# Design review: a minibinder for peptide deformylase

The target was peptide deformylase from Thermodesulfobacteriota, an enzyme that removes the formyl group from newly made proteins.

Target sequence: MSKRKIRILGDPVLRETAKPVSEIDGELQSLIDDMAETMYEAKGLGLAANQVGELKRLFVLDLKQREGSPELLVFINPEIVEAEGEIVEEEGCLSIPGYSAKVKRKAKVLVKALDREGNPFEMELEGLGAKAIQHELDHLNGRLYIDYLSPLKKNLFKRWWKKHRPK

Starting binder, 73 residues: MSEEERARRRIREAYYKAQDAADAARESSGEERARYKAQLRGYVAEMKRLADEHGLPPRMDPEELLEVLENVD

Predicted starting complex, target first:
């Protein structure tokens, strides 16, 4: 198990579409473990494979980590099959360090995925969990939360990023 | 939440409100636009007061927000 490099906005991999996982093997399990360690060390709520340069339809979440009761969730080949309502909340991203913005999301989602053992499951999430699922699923499609900002807010972000991007 | 974290959150919330006011100004005209521009300036002033009060230079430059708005007119 080892930490992976988190890819930062500007890296082309963040704009690529992840491929479906067809085989859950030991290399995938190692990737999942590495992603979890990377997420926890960075104190992230979730991490998508794209963010570590792996174009596999996989993300990890831990919605309870701040409560001192970590519970890792693994989503392989995730799909939102129902969504309703609206929530507007602050979002940040490990791939866009130091920035945050209010983003409109569906307030409740029903997600289908495979767990790390390959078993299908469904999960209904709302609030923070619904936001997290949508955020991480967007990564698998090469989308970032800044994509949803108004033209004015995107311009402000671009000016900010030029000044504050790592390097 | 620490005192510093609370202050930083208040500054961010003021920045978000300023951004929303700027967007609203762009989507409006006449007296309504003037009201949103006044709101924008008020939130920028709030950001500056909070930053100074707590010794926390804002990570978001409030003057850039005013510059973007002036290009709306």
């Amino acid at each position: 198990m080892s930490k992976r490099k988190i890819r930062i906005l500007g890296d082309p991999v963040l704009r690529e579409t992840a491929k479906p996982v067809s085989e859950i093997d030991g290399e995938l399990q190692s990737l999942i473990d590495d992603m979890a360690e990377t997420m926890y060390e960075a104190k992230g709520l979730g991490l998508a494979a794209n963010q570590v340069g792996e174009l596999k339809r996989l993300f990890v979440l831990d919605l309870k980590q701040r409560e001192g009761s970590p519970e890792l969730l693994v989503f392989i080949n995730p799909e939102i099959v129902e969504a309703e309502g609206e929530i507007v909340e602050e979002e940040g991203c490990l791939s866009i360090p130091g920035y945050s913005a209010k983003v409109k999301r569906k307030a409740k989602v029903l997600v289908k995925a495979l767990d790390r053992e390959g078993n299908p499951f469904e999960m209904e999430l709302e609030g923070l969990g619904a936001k997290a699922i949508q955020h991480e699923l967007d990564h698998l499609n090469g989308r970032l939360y800044i994509d949803y900002l108004s033209p004015l807010k995107k311009n402000l972000f671009k000016r900010w990023w030029k000044k504050h991007r790592p390097k | 939440m620490s005192e510093e974290e609370r202050a930083r959150r208040r500054i961010r919330e003021a920045y978000y409100k300023a951004q929303d006011a700027a967007d609203a100004a762009r989507e409006s005209s006449g007296e309504e636009r003037a009201r949103y521009k006044a709101q924008l300036r008020g939130y920028v002033a709030e950001m500056k007061r909070l930053a100074d009060e707590h010794g926390l230079p804002p990570r978001m430059d409030p003057e850039e927000l005013l510059e973007v708005l002036e290009n709306v007119d």

The target site had two parts. Strand and loop segments presented Glu90, Tyr99, Ser100, Ala101 and Lys102. A helix following Ser150 offered hydrophobic Leu152, Leu156 and Trp160 among positively charged Lys153, Arg159 and Lys163. The binder's first helix spanned both parts, while its third helix and the preceding loop mainly met the target helix.

All structures and binding outcomes here were computed, not measured. Mutations always refer to the binder, and each candidate was built on the best design so far, called the current lead.

## 1. Glu67Arg

With Glu67Arg, binding was expected to increase greatly over the starting design. The third helix lost its salt bridge to target Arg159, and the new arginine made no steady contact, so the local chemistry did not explain the gain. Among shifts elsewhere, binder Tyr15 gained packing and a hydrogen bond with target Tyr99. This candidate became the current lead.

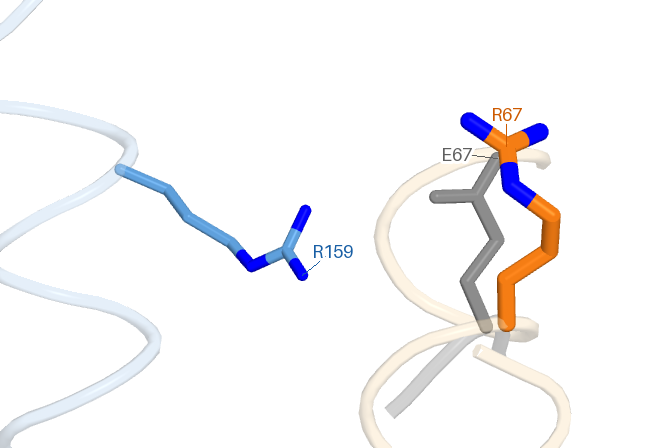
Glu67Arg beside target Arg159, with the old side chain gray, the new one orange and the target blue. Only one of the repeated predictions is pictured each time, with dashes for its possible hydrogen bonds; the text goes by what most predictions agree on, which may be fewer bonds.

## 2. Gln19Val/Leu69Asp

Gln19Val/Leu69Asp sharply reduced predicted binding and was dropped. Binder Gln19 had rested against target Lys153 and Leu156, and binder Leu69 against target Leu152. No reliable pose emerged. Valine may have lacked the reach, or aspartate may have suited a hydrophobic neighbor poorly.

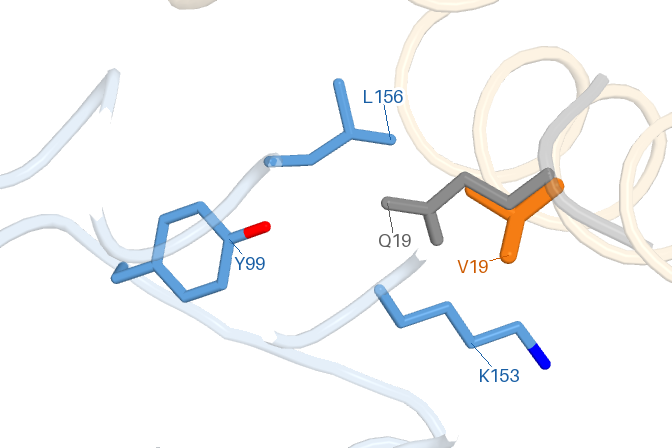
Gln19Val laid onto the earlier pose, with target Tyr99, Lys153 and Leu156.

## 3. Arg12Lys/Glu13Phe

Arg12Lys/Glu13Phe seemed to hurt modelled binding badly and was rejected. The original first-helix pair had formed salt bridges with target Glu90 and Lys102, respectively, whereas the candidate could not be placed with confidence. Lysine kept the charge but lacked arginine's forked tip, and phenylalanine could form no salt bridge.

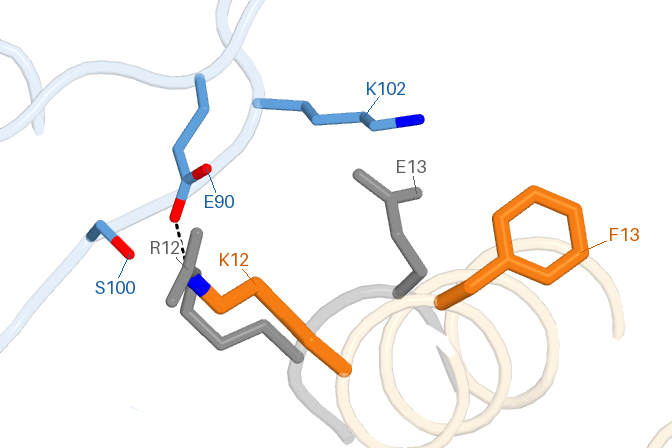
Arg12Lys/Glu13Phe with target Glu90, Ser100 and Lys102.

## 4. Glu13Leu/Leu69Lys

The computed binding call for Glu13Leu/Leu69Lys was a large loss, so the current lead stood. Leucine removed the charge paired with target Lys102, while lysine put a charge where the binder had touched target Leu152. Either could account for the lack of a dependable pose.

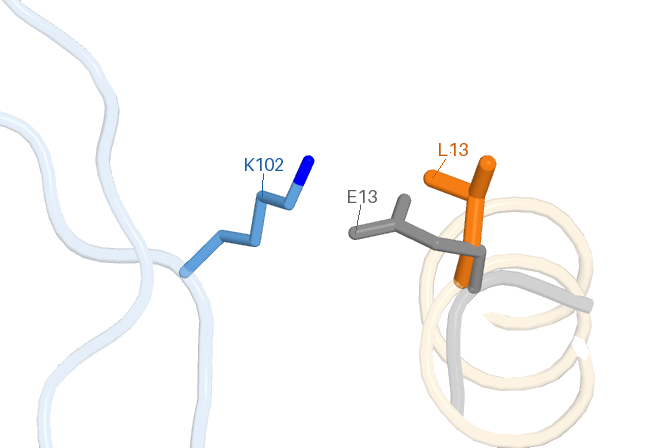
Glu13Leu overlaid on the earlier pose beside target Lys102.

## 5. Asp23Ala/Glu64Phe

Asp23Ala/Glu64Phe was predicted to perform far worse than the current lead and was set aside. Binder Asp23 had hydrogen-bonded to target Ser150 and paired with target Lys153, and binder Glu64 had bridged to target Arg159 and Lys163. The pose became uncertain, plausibly because two acids facing a basic helix were gone.

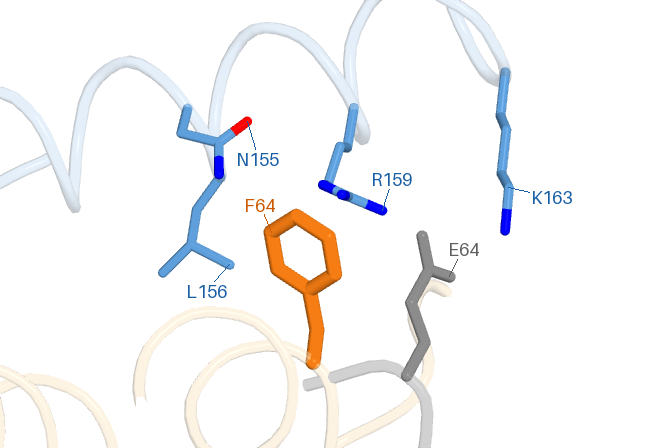
Glu64Phe on the earlier pose, with target Asn155, Leu156, Arg159 and Lys163.

## 6. Met60Phe/Val68Gln

Per the model, Met60Phe/Val68Gln probably impaired recognition severely, and it was not kept. Binder Met60, in the loop, had nestled against target Leu156 and Trp160, and binder Val68 against target Leu156 and Arg159. No trustworthy complex was predicted. A rigid ring or a polar amide may have fitted this largely hydrophobic patch poorly.

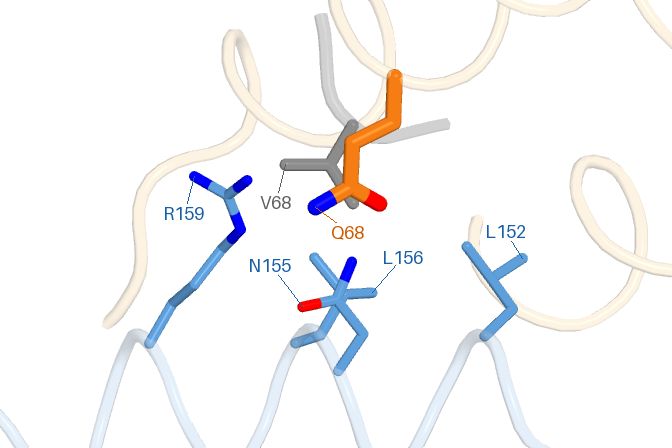
Val68Gln laid onto the earlier pose, with target Leu152, Asn155, Leu156 and Arg159.

## 7. Leu65Arg/Asp73Pro

With Leu65Arg/Asp73Pro, binding was expected to fall steeply, and the current lead remained. Binder Leu65 had lain against target Leu156, while the binder's terminal Asp73 had no lasting contact. Charge entering a hydrophobic contact seemed the likelier cause, though the pose was unresolved and neither mutation was tried alone.

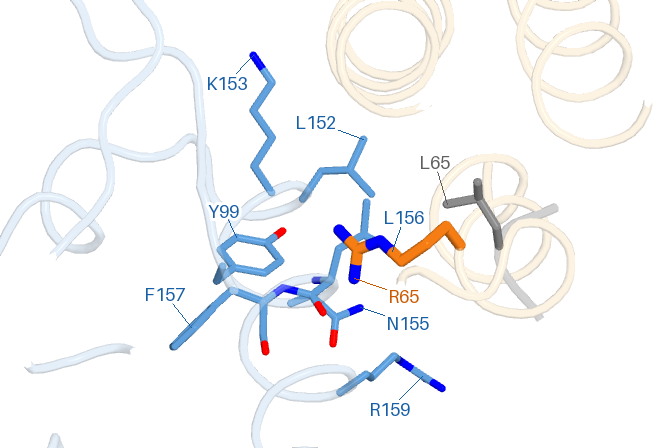
Leu65Arg on the earlier pose, among target residues including Tyr99, Leu152 and Leu156.

## 8. Arg59Ser

Arg59Ser greatly reduced predicted binding and was discarded. The binder's loop arginine had hydrogen-bonded to target Ser100, including its backbone. Serine was probably too short to span that gap, and this mutation alone left no convincing pose.

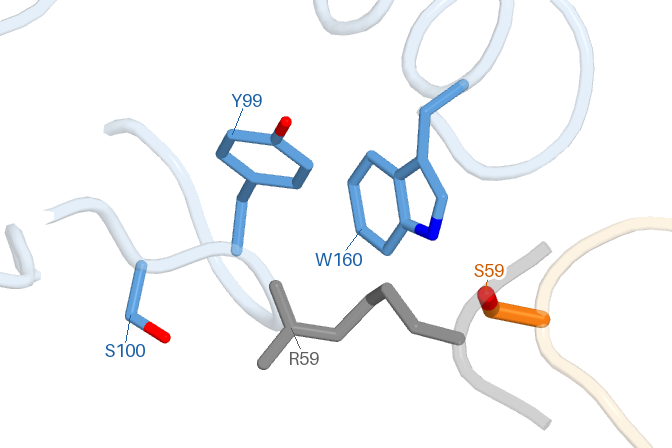
Arg59Ser overlaid on the earlier pose, with target Tyr99, Ser100 and Trp160.

## 9. Tyr15Trp/Glu64Asp

Tyr15Trp/Glu64Asp seemed to hurt computed binding severely and was not adopted. Tryptophan lay against target Leu156, giving up tyrosine's hydrogen bond and packing with target Tyr99. Aspartate kept the salt bridges to target Arg159 and Lys163. That suggested the bulkier ring was responsible, without clearing the shorter acid.

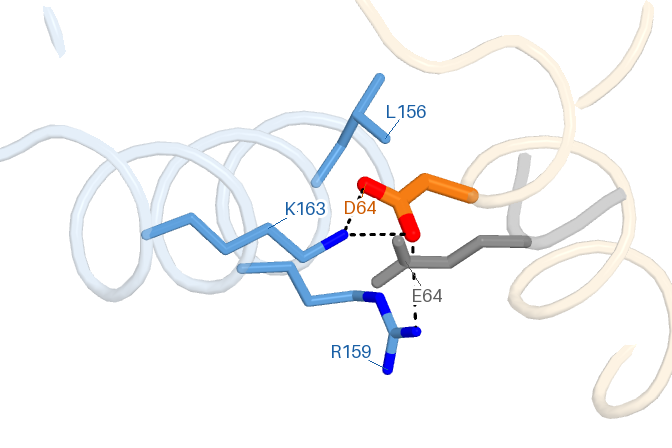
Glu64Asp with target Leu156, Arg159 and Lys163.

## 10. Tyr16Trp/Ala22Val

The predicted call for Tyr16Trp/Ala22Val was a heavy loss, leaving the current lead in place. Binder Tyr16 had lain across target Glu90, Ser100, Ala101 and Lys102, hydrogen-bonding to the first two, while binder Ala22 only grazed target Leu152. No firm pose was found, perhaps because tryptophan was larger and lacked the hydroxyl.

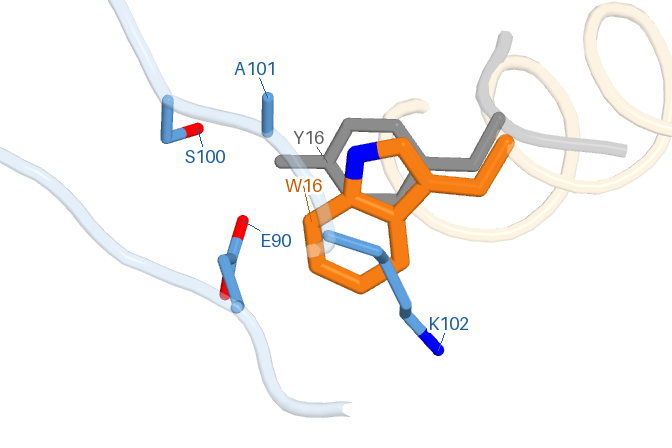
Tyr16Trp on the earlier pose, with target Glu90, Ser100, Ala101 and Lys102.

## 11. Tyr16Arg/Asp23Leu

Tyr16Arg/Asp23Leu performed far worse than the current lead in the model and was dropped. Flexible arginine replaced the ring beside target Lys102, and leucine could not make aspartate's polar bonds to target Ser150 and Lys153. The first helix may have lost its hold on both parts of the site, although the pose was too uncertain to tell.

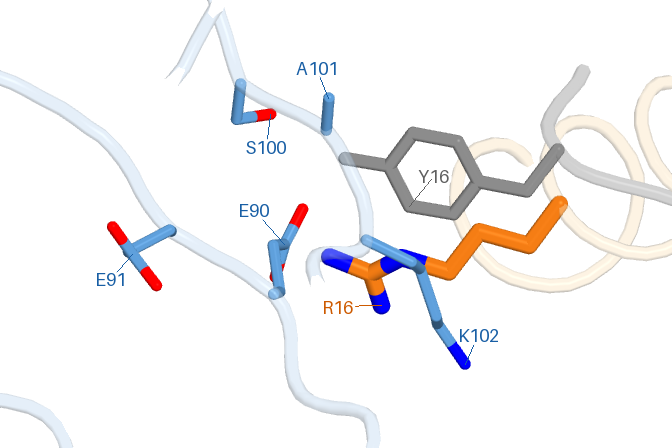
Tyr16Arg laid onto the earlier pose, with target Glu90, Glu91, Ser100, Ala101 and Lys102.

## 12. Tyr16Ala

Per the model, Tyr16Ala probably impaired recognition greatly, so it was rejected. Alanine removed both the ring and the hydroxyl that bonded to target Glu90 and Ser100, and no reliable pose remained. This isolated the tyrosine's importance without separating packing from hydrogen bonding.

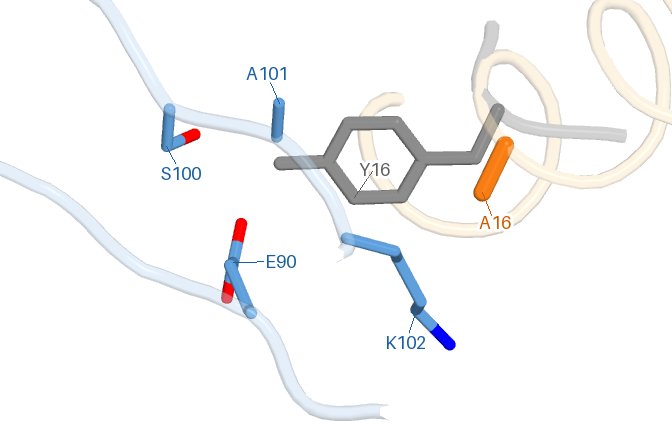
Tyr16Ala on the earlier pose, with target Glu90, Ser100, Ala101 and Lys102.

## 13. Tyr15Phe/Leu65Met

With Tyr15Phe/Leu65Met, binding was expected to increase, and this became the current lead. Phenylalanine lost the hydrogen bond to target Tyr99 but packed against both that residue and target Leu156. Methionine kept leucine's contact with target Leu156. Binder Arg59 also traded its bond to the target Ser100 backbone for one from its own backbone to target Trp160. A better hydrophobic fit was plausible, but neither mutation could be credited alone.

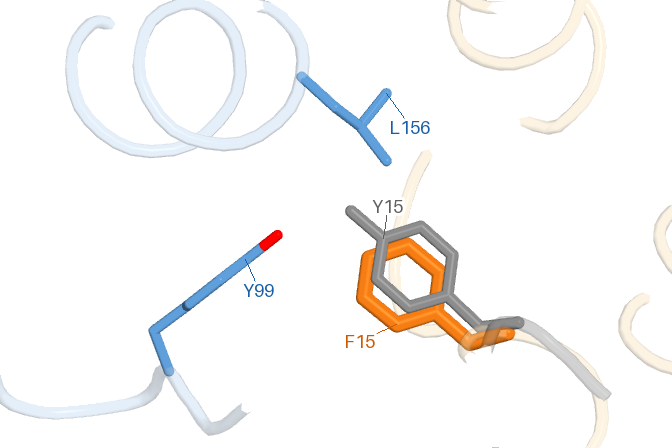
Tyr15Phe with target Tyr99 and Leu156.

## 14. Arg33Lys/Arg67Glu

Arg33Lys/Arg67Glu improved predicted binding and was carried forward. Binder Glu67 regained its salt bridge to target Arg159, while position 33, on the second helix, made no steady target contact with either side chain. The charge pairing may have helped here, but removing it had been favorable in candidate 1, so the bridge alone could not explain both results.

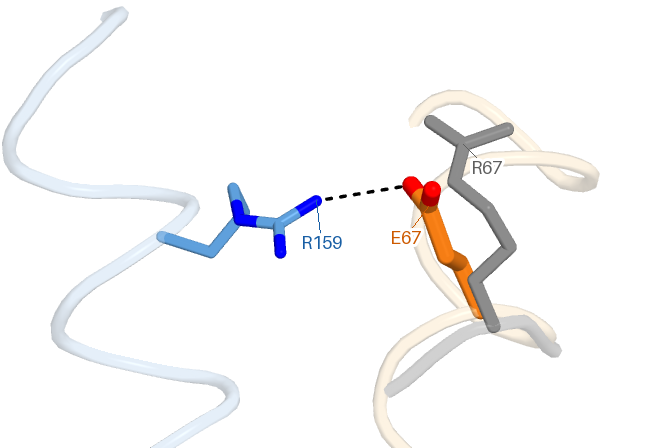
Arg67Glu beside target Arg159.

## 15. Met60Phe/Glu64Leu

Met60Phe/Glu64Leu seemed to hurt modelled binding badly and was set aside. Binder Met60 had contacted target Leu156, Arg159 and Trp160, and binder Glu64 had paired with target Lys163. The binder took a different pose, with phenylalanine against target Pro12 and Arg15 and leucine against target Leu9. The original patch may have needed the flexible side chain, the acid or both.

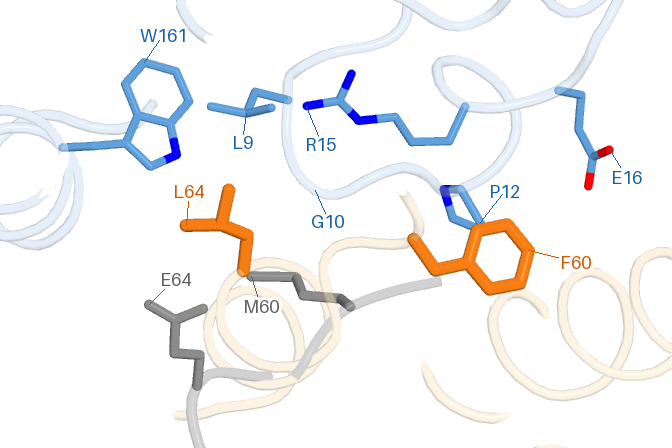
Met60Phe/Glu64Leu with the old binder laid onto the new pose, near target residues including Leu9, Pro12 and Arg15.

## 16. Asp20Met/Asn71Asp

The computed call for Asp20Met/Asn71Asp was a large loss, and the current lead was retained. Methionine gave up the first-helix salt bridge to target Lys153 and found no steady partner. Binder Asn71, in a loop, had only brushed target Leu152, whereas aspartate paired with target Arg165 in an altered pose. The new bridge apparently did not make up for what was lost.

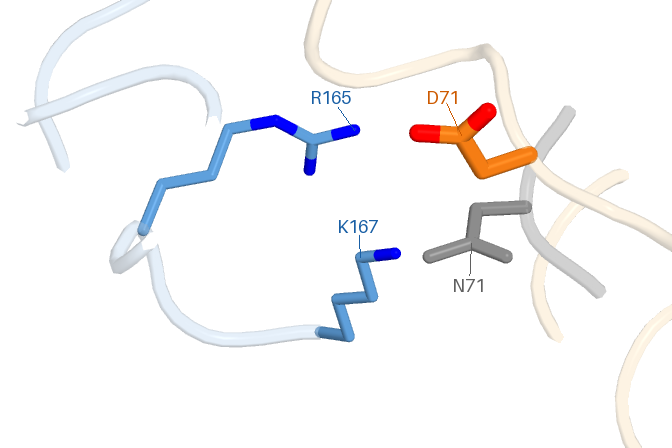
Asn71Asp with the old binder laid onto the new pose, beside target Arg165 and Lys167.

## 17. Glu13Tyr/Phe15Tyr

Glu13Tyr/Phe15Tyr was predicted to perform far worse than the current lead and was not kept. Binder position 13 lost its salt bridge to target Lys102, and Tyr15 only skimmed target Tyr99, Ser100 and Leu156. Since earlier leads had tolerated Tyr15, the missing acid was the likelier main cause.

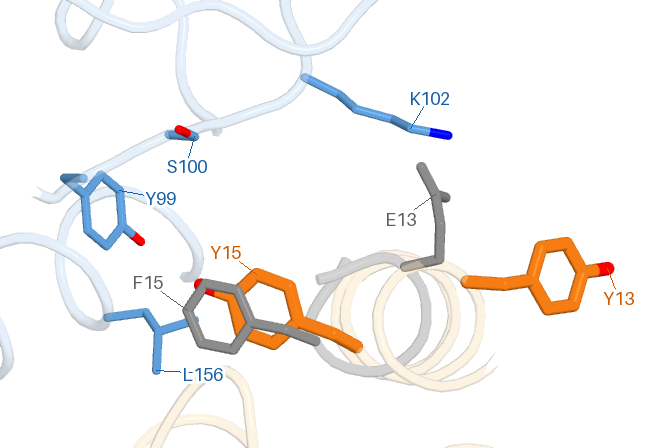
Glu13Tyr/Phe15Tyr with target Tyr99, Ser100, Lys102 and Leu156.

## The best design and what the target favored

Candidate 14 ranked highest, with a confidently modelled interface and predicted binding far above the start. Its net changes were Tyr15Phe/Arg33Lys/Leu65Met, since position 67 had returned to glutamate.

Final sequence: MSEEERARRRIREAFYKAQDAADAARESSGEEKARYKAQLRGYVAEMKRLADEHGLPPRMDPEEMLEVLENVD

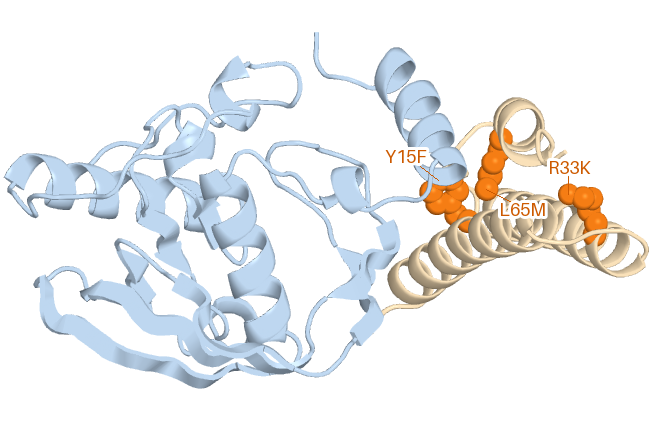
The final complex, with the target pale blue, the binder pale orange and side chains differing from the start as orange spheres.

At the target's strands and loop, the predictions favored binder Tyr16 for packing and hydrogen bonds, and long, polar Arg59 to reach target Ser100. Single mutations supported both. Paired mutations gave less direct support to binder Arg12 and Glu13, opposite target Glu90 and Lys102.

Along the target helix, they favored acids at binder positions 20, 23 and 64, facing target Lys153 and Lys163. Around target Leu156 they favored hydrophobic binder side chains: Phe15, Met60, Val68, Leu69, and methionine or leucine at 65. Position 67 showed no consistent charge preference.

Going by the predictions, the changes to avoid were replacing binder Tyr16 or Arg59, removing the acids at 13, 20, 23 or 64, placing charged or polar groups at 65, 68 or 69, and introducing tryptophan at 15 or phenylalanine at 60. Most of these cautions rested on paired mutations.